# Tuning a nanobody against 3-hydroxyanthranilic acid dioxygenase

The target is 3-hydroxyanthranilic acid dioxygenase from Haploplasma, possibly a single domain of it: MKLIETYEYNNEGYLKLFSYKEWRIAMLNYIDELDINNINHVEAHQETDEVFVLLEGKCQMILYCSERSEFEIVNLEKNKIYNIPSGVYHNHTLSNDAKVLIVEQENTDSLNSIRKYFTTEEKQKLYEIWRIKNEV

The starting binder is a 118-residue nanobody: EVQLVESGGGLVQPGGSLRLSCAASDYLSNINVMGWYRQAPGKGREFVAAINNKGRIRYADSVKGRFTISRDNSKNTVYLQMNSLRAEDTAVYYCAADLPDSPHQEYWGQGTQVTVSS

Here is the predicted structure of the unmutated complex.
Amino acid sequence: MKLIETYEYNNEGYLKLFSYKEWRIAMLNYIDELDINNINHVEAHQETDEVFVLLEGKCQMILYCSERSEFEIVNLEKNKIYNIPSGVYHNHTLSNDAKVLIVEQENTDSLNSIRKYFTTEEKQKLYEIWRIKNEV
Amino acid sequence: EVQLVESGGGLVQPGGSLRLSCAASDYLSNINVMGWYRQAPGKGREFVAAINNKGRIRYADSVKGRFTISRDNSKNTVYLQMNSLRAEDTAVYYCAADLPDSPHQEYWGQGTQVTVSS
Repeated sequence: MKLIETYEYNNEGYLKLFSYKEWRIAMLNYIDELDINNINHVEAHQETDEVFVLLEGKCQMILYCSERSEFEIVNLEKNKIYNIPSGVYHNHTLSNDAKVLIVEQENTDSLNSIRKYFTTEEKQKLYEIWRIKNEV
Repeated sequence: EVQLVESGGGLVQPGGSLRLSCAASDYLSNINVMGWYRQAPGKGREFVAAINNKGRIRYADSVKGRFTISRDNSKNTVYLQMNSLRAEDTAVYYCAADLPDSPHQEYWGQGTQVTVSS
């Protein structure tokens, strides 16, 4: 038995690495669905907070306030821990080289999450905010 | 690669019933959640019902008591029994699935039209 377990993931998308009791640790890498032009929804988890830690590359967190119908984009910084509280609509867009550590409740899936898919107008609003955020 | 094939859509009068089915073509995939979304013309895609591989179920409030979702895990097939259909149920119904370790990779069917018309 090893005294320390080591996990890594270098393929595309999300992979659960391991879980302990109620929590799981996952890696999120780039996949085409996370390119800004392919983001078509936000999601709120009803039974967990979701922690994000940027390990490599770039990750932009997309937040949506349903009461005001407004988006906010937060650029994640390395060496910071970001917690998305339960019930907050979010998504993310990643650079091709991004690696993001995720912590959330083990039983989290689309059954205990609510997705809000964008209208054409909402997608245009998101893209405009994203474009401004990414201007030099 | 998961492919989803819906069937069972059609035209029905208000108060009628339809049964939709959706089979996954990749028989070796460990599919966690299977479910249904719908999209009416000019509206966003909305959640209808979902069931996971352990039999837990969620319904949209608009369909509770009228629709029943069920699943045959041995066939990777999900069913939606739609009773007491109303005009507002008219939409293209899409089957959706996700894998336990890939929640950002959704698989969708091509959709099946349900039309409730009097």

Residues are numbered sequentially along each chain, without an antibody numbering scheme. The site includes a target loop bearing Asp109, Ser110 and Leu111, along with strand residues Tyr14, Ser113, Arg115 and Tyr117. At the outset, the binder's CDR1 and CDR2 meet the loop, CDR3 reaches from Ser110 across to the strands, and the framework rests against Tyr117.

All structures and outcomes here come from computation, with nothing measured at the bench. Each variant is built on the running best and compared with it, and substitutions always refer to the binder.

## 1. His104→Tyr

It would seem that His104→Tyr leaves predicted affinity about where it was. In CDR3, histidine lies against target Tyr14. The larger tyrosine keeps that contact, reaches target Leu28 and Leu34, and hydrogen-bonds to target His92. Binder Glu106 meanwhile stops packing on target Arg115. The extra reach brings no clear benefit, so the starting design remains the running best.

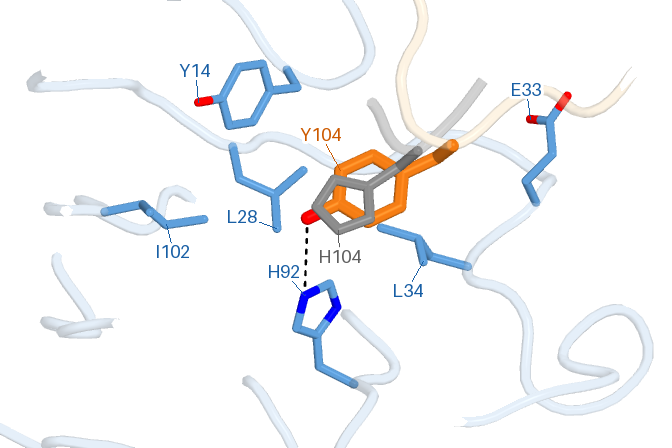
His104→Tyr near target Tyr14, Leu28, Leu34 and His92, with the old side chain gray, the new one orange and target residues blue. Here and below, any dashes link polar atoms that lie close in one sampled model; a bond that most other predictions lack is treated as absent in the text.

## 2. Asn52→Arg

The variant carrying Asn52→Arg is predicted to outperform the running best. Asparagine at this CDR2 position packs against target Leu111. Arginine does too, and adds a salt bridge to target Asp109. Pairing with that acid plausibly outweighs the contacts lost elsewhere, including the hydrogen bond from binder Asp98 to target Ser110. Arg52 is carried forward.

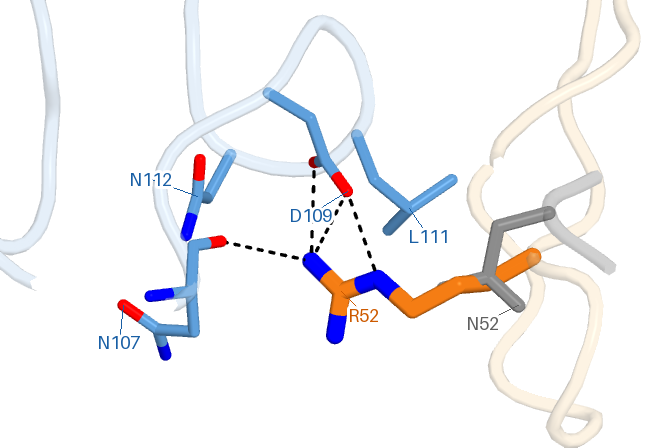
Asn52→Arg beside target Asp109 and Leu111.

## 3. Asp98→Glu

Introducing Asp98→Glu increases the modelled affinity. In the running best, this CDR3 aspartate only grazes target Asp109 and Ser110. Glutamate has the same charge but is one methylene longer, and it hydrogen-bonds to both the side chain and the backbone of Ser110. Reach is the likely explanation, and Glu98 is kept.

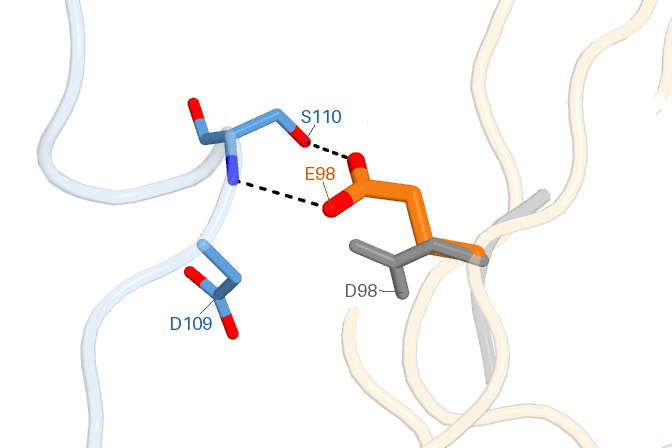
Asp98→Glu beside target Asp109 and Ser110.

## 4. Arg56→Ser and Glu106→Leu

Together, Arg56→Ser and Glu106→Leu are predicted to enhance affinity. Both remove salt bridges. In CDR2, Arg56 pairs with target Glu47, whereas serine merely brushes target Leu111. In CDR3, Glu106 pairs with target Arg115, whereas leucine packs against it.

Exposed salt bridges can be worth little because water competes for the charges, and an arginine's hydrocarbon stem offers a surface for packing. Neither substitution can be credited separately, and both join the running best.

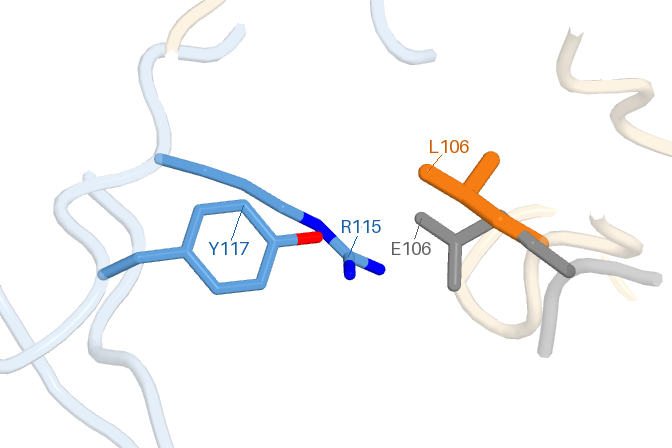
Glu106→Leu beside target Arg115 and Tyr117.

## 5. Arg58→His and Ser102→Asn

The computed effect of Arg58→His with Ser102→Asn is strongly detrimental. Arg58, in CDR2, hydrogen-bonds to the target backbone at Ser110, Leu111 and Ser113 while packing on Leu111. Histidine retains only the packing. In CDR3, Asn102 settles against target Tyr14, which serine hardly reaches. The lost backbone bonds are the likelier cause, though the pairing leaves that uncertain. Neither substitution is kept.

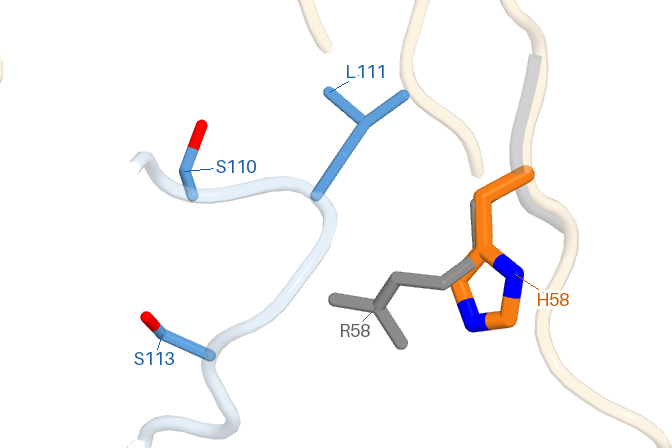
Arg58→His beside target Ser110, Leu111 and Ser113.

## 6. Ser102→Thr

Introduce Ser102→Thr and you get no real shift in predicted binding. Both side chains make only glancing contact with target Tyr14, so the added methyl group seems to have little to do. Ser102 stays.

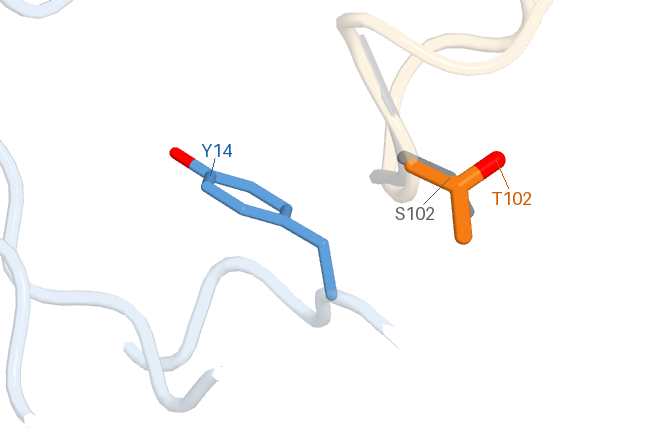
Ser102→Thr near target Tyr14.

## 7. Arg52→Asn

Arg52→Asn appears to leave predicted affinity lower. The restored asparagine still packs on target Leu111, but the salt bridge to target Asp109 disappears. Binder Asn32 also loses its hydrogen bond to Asp109, and binder Ala50 its packing on Leu111. This reversal supports the value of Arg52, which is retained.

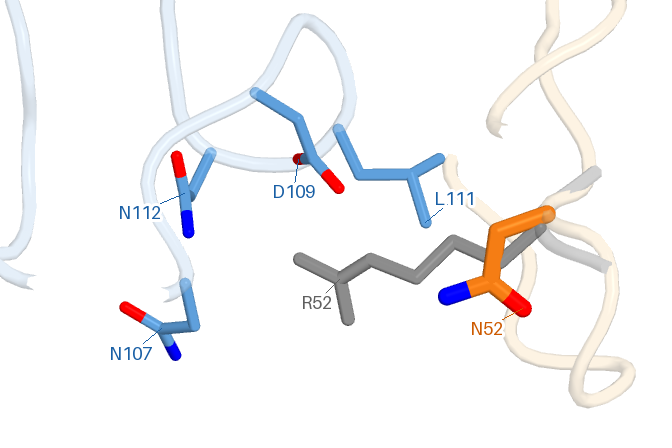
Arg52→Asn beside target Asp109 and Leu111.

## 8. Val33→Thr and Arg58→Lys

The variant with Val33→Thr and Arg58→Lys is predicted to underperform the running best. Val33, in CDR1, packs on target Asp109 and Leu111, while the more polar threonine holds only Leu111. Lys58 preserves the charge, the Leu111 packing and the bond to the target's Ser113 backbone, but loses the bonds to Ser110 and Leu111. Its single amino group probably cannot span the loop as arginine's broad guanidinium does. Either substitution could be responsible, and both are dropped.

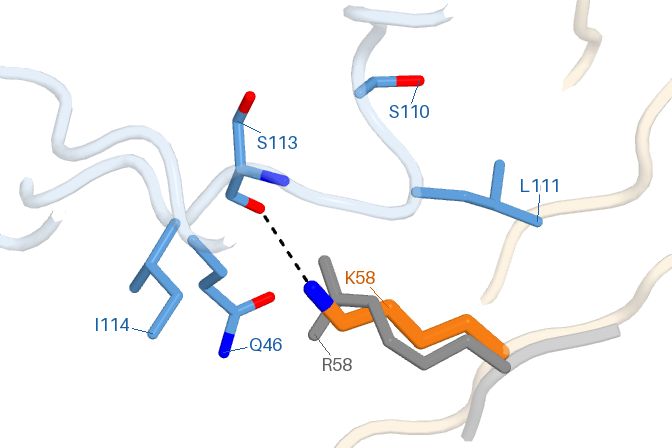
Arg58→Lys beside target Ser110, Leu111 and Ser113.

## 9. Gln105→Val and Leu106→Glu

Introducing Gln105→Val and Leu106→Glu into CDR3 decreases the computed affinity. Gln105 packs on target Tyr14 and hydrogen-bonds to its backbone. Valine's side chain cannot make that bond, and it lies against target Arg115 instead. Glu106 gives up leucine's packing on Arg115 and finds no stable partner.

New salt bridges, from binder Glu98 to target Arg115 and binder Asp101 to target Lys16, apparently fail to compensate. The cost cannot be divided between the substitutions, and neither is kept.

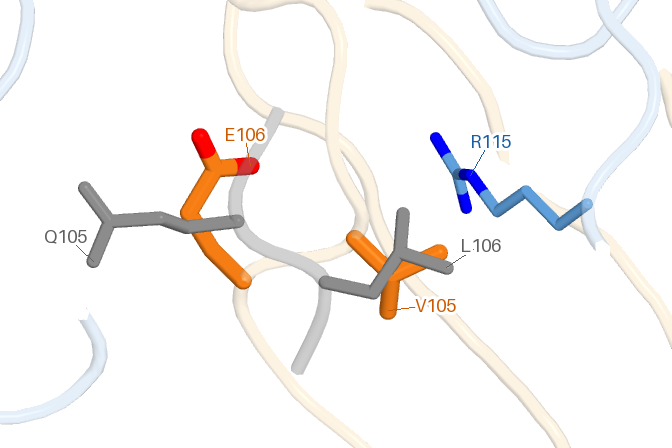
Gln105→Val and Leu106→Glu near target Arg115, with the old binder laid onto the new pose.

## 10. Arg52→Phe and Leu106→Tyr

Arg52→Phe with Leu106→Tyr is predicted to reduce affinity sharply. Phe52 packs on target Ser110 and Leu111 but cannot form the salt bridge to Asp109. Tyr106 keeps the contact with target Arg115 and extends to Ser110. Binder Val33 and Ala50 lose their packing on the loop, and binder Glu98 sits close to the like-charged Asp109. This variant alone cannot say which ring is responsible, and it is set aside.

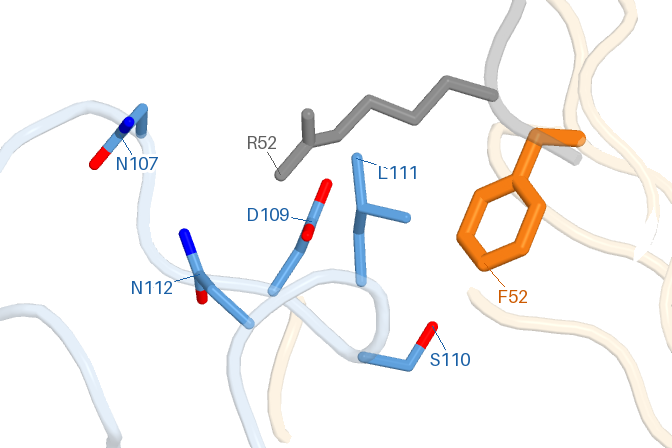
Arg52→Phe beside target Asp109, Ser110 and Leu111.

## 11. Ser56→His

The modelled effect of Ser56→His on binding is neutral. Histidine, like serine, only skims target Leu111, which suggests that both sit at the margin of the interface. The running best keeps Ser56.

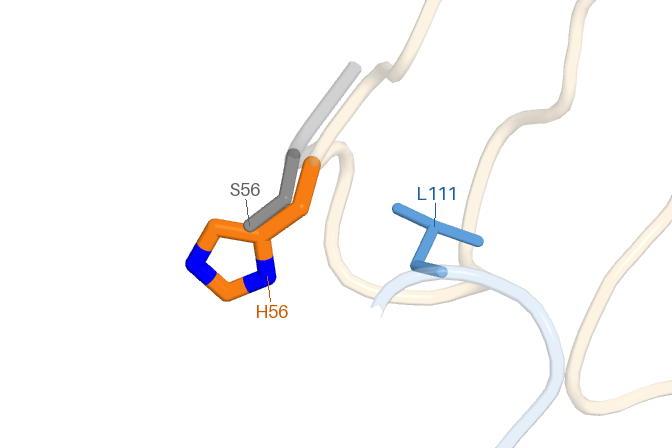
Ser56→His near target Leu111.

## 12. Leu106→Lys

With Leu106→Lys, what you get is essentially unchanged predicted binding. Lysine places a positive charge near target Arg115 yet still packs against it, presumably through its hydrocarbon stem. Some contacts elsewhere lapse, including binder Arg58's bond to the target's Leu111 backbone, without evident cost. Packing may matter more than charge at position 106. Leucine stays.

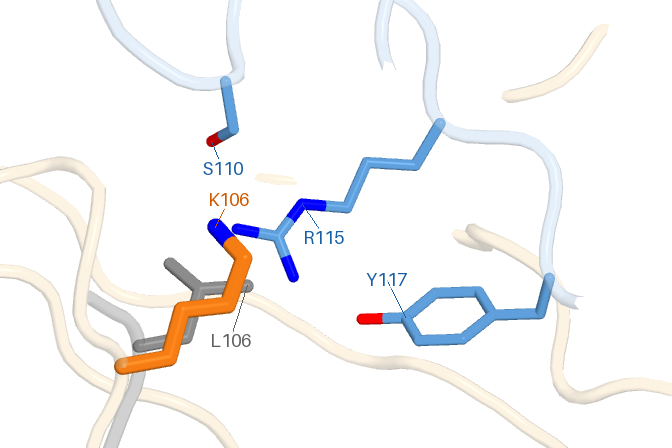
Leu106→Lys near target Ser110, Arg115 and Tyr117.

## 13. Arg52→Asp

Arg52→Asp would seem to lower predicted affinity. Aspartate retains contact with target Leu111 but cannot pair with target Asp109, and binder Ala50 slips off Leu111. Binder Glu98 again lies near Asp109, so the variant probably gathers negative charge where arginine had offset it. Arg52 remains.

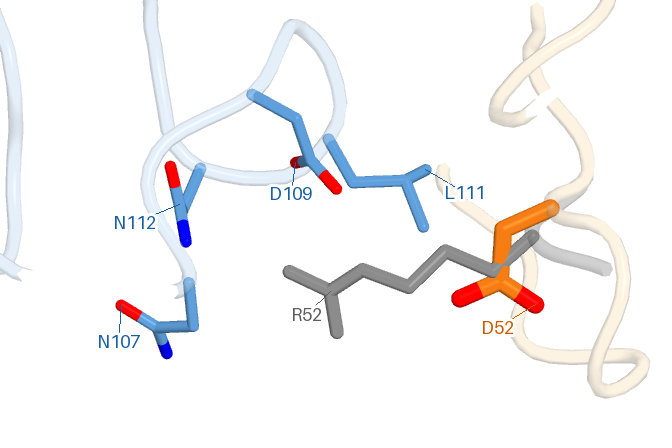
Arg52→Asp beside target Asp109 and Leu111.

## 14. Asn32→Leu and Glu98→His

The variant combining Asn32→Leu and Glu98→His is predicted to fall far below the running best. In CDR1, leucine cannot make asparagine's hydrogen bond to target Asp109 and scarcely contacts it. His98 still hydrogen-bonds to target Ser110 and packs against it, but loses glutamate's bond to the Ser110 backbone and its packing on Asp109. Both substitutions loosen the hold on the same loop, so their shares are unclear. Neither is kept.

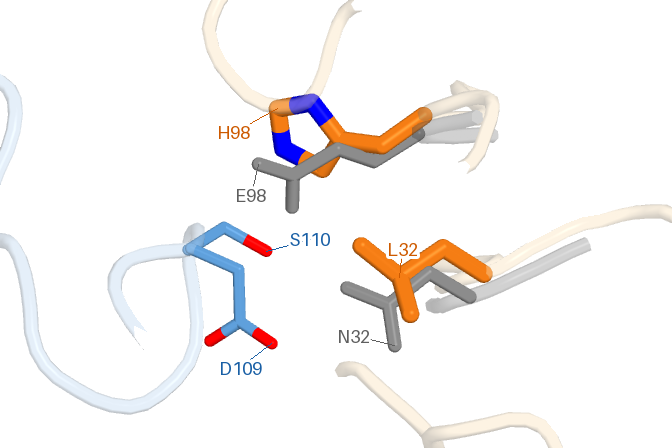
Glu98→His and Asn32→Leu beside target Asp109 and Ser110.

## 15. Val33→Asn and Ile57→Ala

Introducing Val33→Asn and Ile57→Ala greatly decreases the modelled affinity. Asn33 keeps the packing on target Leu111 and trades valine's packing on Asp109 for hydrogen bonds to Asp109 and Ser110. In CDR2, Ile57 only grazes Leu111, and alanine has no lasting target contact.

The contacts do not readily explain so large a drop. Burying a polar group may be costly, binder Glu98 now lies close to the like-charged Asp109, and Ile57 may support CDR2's shape. Both substitutions are discarded.

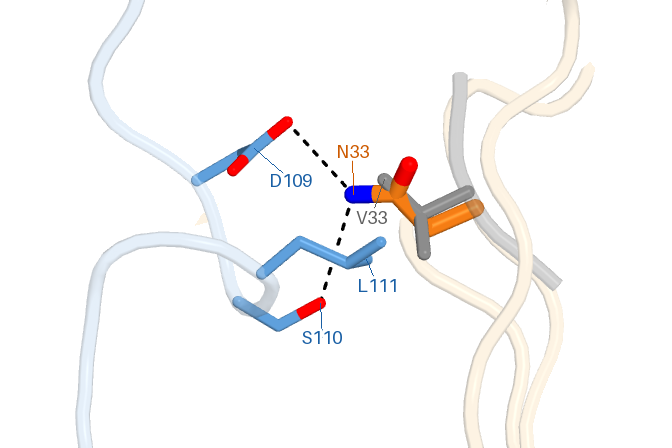
Val33→Asn beside target Asp109, Ser110 and Leu111.

## 16. Arg52→Phe

On its own, Arg52→Phe is predicted to be strongly affinity-reducing. The ring packs on target Ser110 and Leu111, the salt bridge to Asp109 is lost, and binder Val33 and Ala50 again lose their packing on the loop. Disturbing these neighbors may be why phenylalanine fares worse than asparagine or aspartate, which spare Val33's packing. This substitution is enough to account for a large drop like that in variant 10, leaving Tyr106's effect unresolved. Arg52 stays.

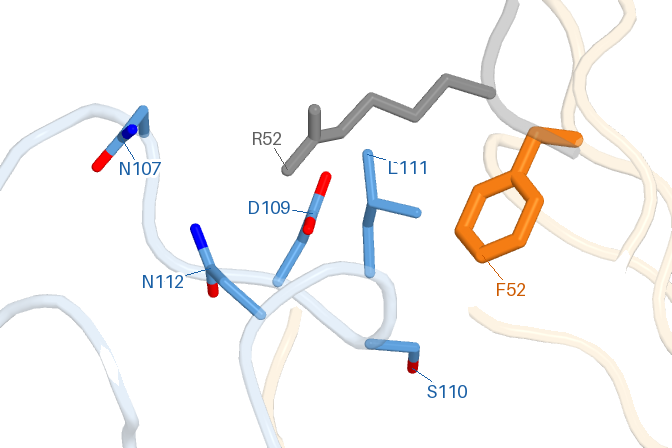
Arg52→Phe alone, beside target Asp109, Ser110 and Leu111.

## What the predictions favor

The best design overall is variant 4, which carries Asn52→Arg, Arg56→Ser, Asp98→Glu and Glu106→Leu. Its interface is modelled with confidence, and it is predicted to bind far better than the starting nanobody.

Its sequence is: EVQLVESGGGLVQPGGSLRLSCAASDYLSNINVMGWYRQAPGKGREFVAAIRNKGSIRYADSVKGRFTISRDNSKNTVYLQMNSLRAEDTAVYYCAAELPDSPHQLYWGQGTQVTVSS

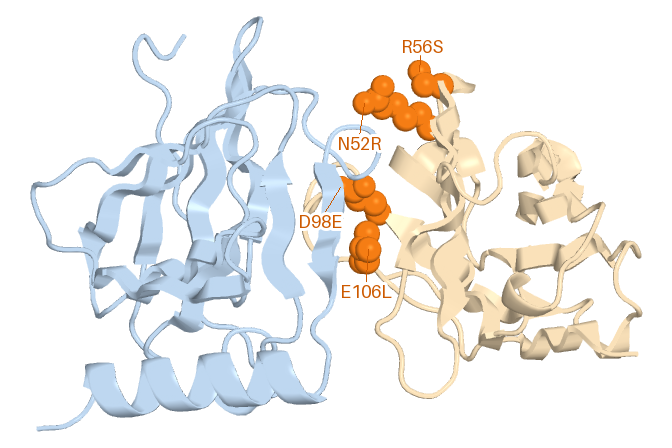
The final complex, with the target pale blue, the binder pale orange and the side chains that differ from the start as orange spheres.

Above all, the predictions favor a close fit to the target loop from Asp109 to Leu111. The clearest preferences are arginine at binder position 52, pairing with Asp109 while lying on Leu111, and glutamate at 98, long enough to hydrogen-bond to Ser110. Paired substitutions suggest, less directly, keeping Arg58 for its bonds to the target backbone, Asn32 for its bond to Asp109, and nonpolar Val33 for packing on the loop.

Along the strands, the models favor a side chain at binder position 106 that packs on target Arg115, as leucine and lysine do, and tentatively Gln105 against target Tyr14. Framework residues Tyr37, Arg45 and Trp108 contact target Tyr117 but are untested. Binder positions 56, 102 and 104 tolerate the single substitutions tried, without gaining from them.

The predictions argue against replacing Arg52, especially with phenylalanine, and against giving up hydrogen bonds to the loop's backbone. Added salt bridges or hydrogen bonds do not reliably raise predicted affinity, so judge each one by the packing and neighboring contacts it displaces.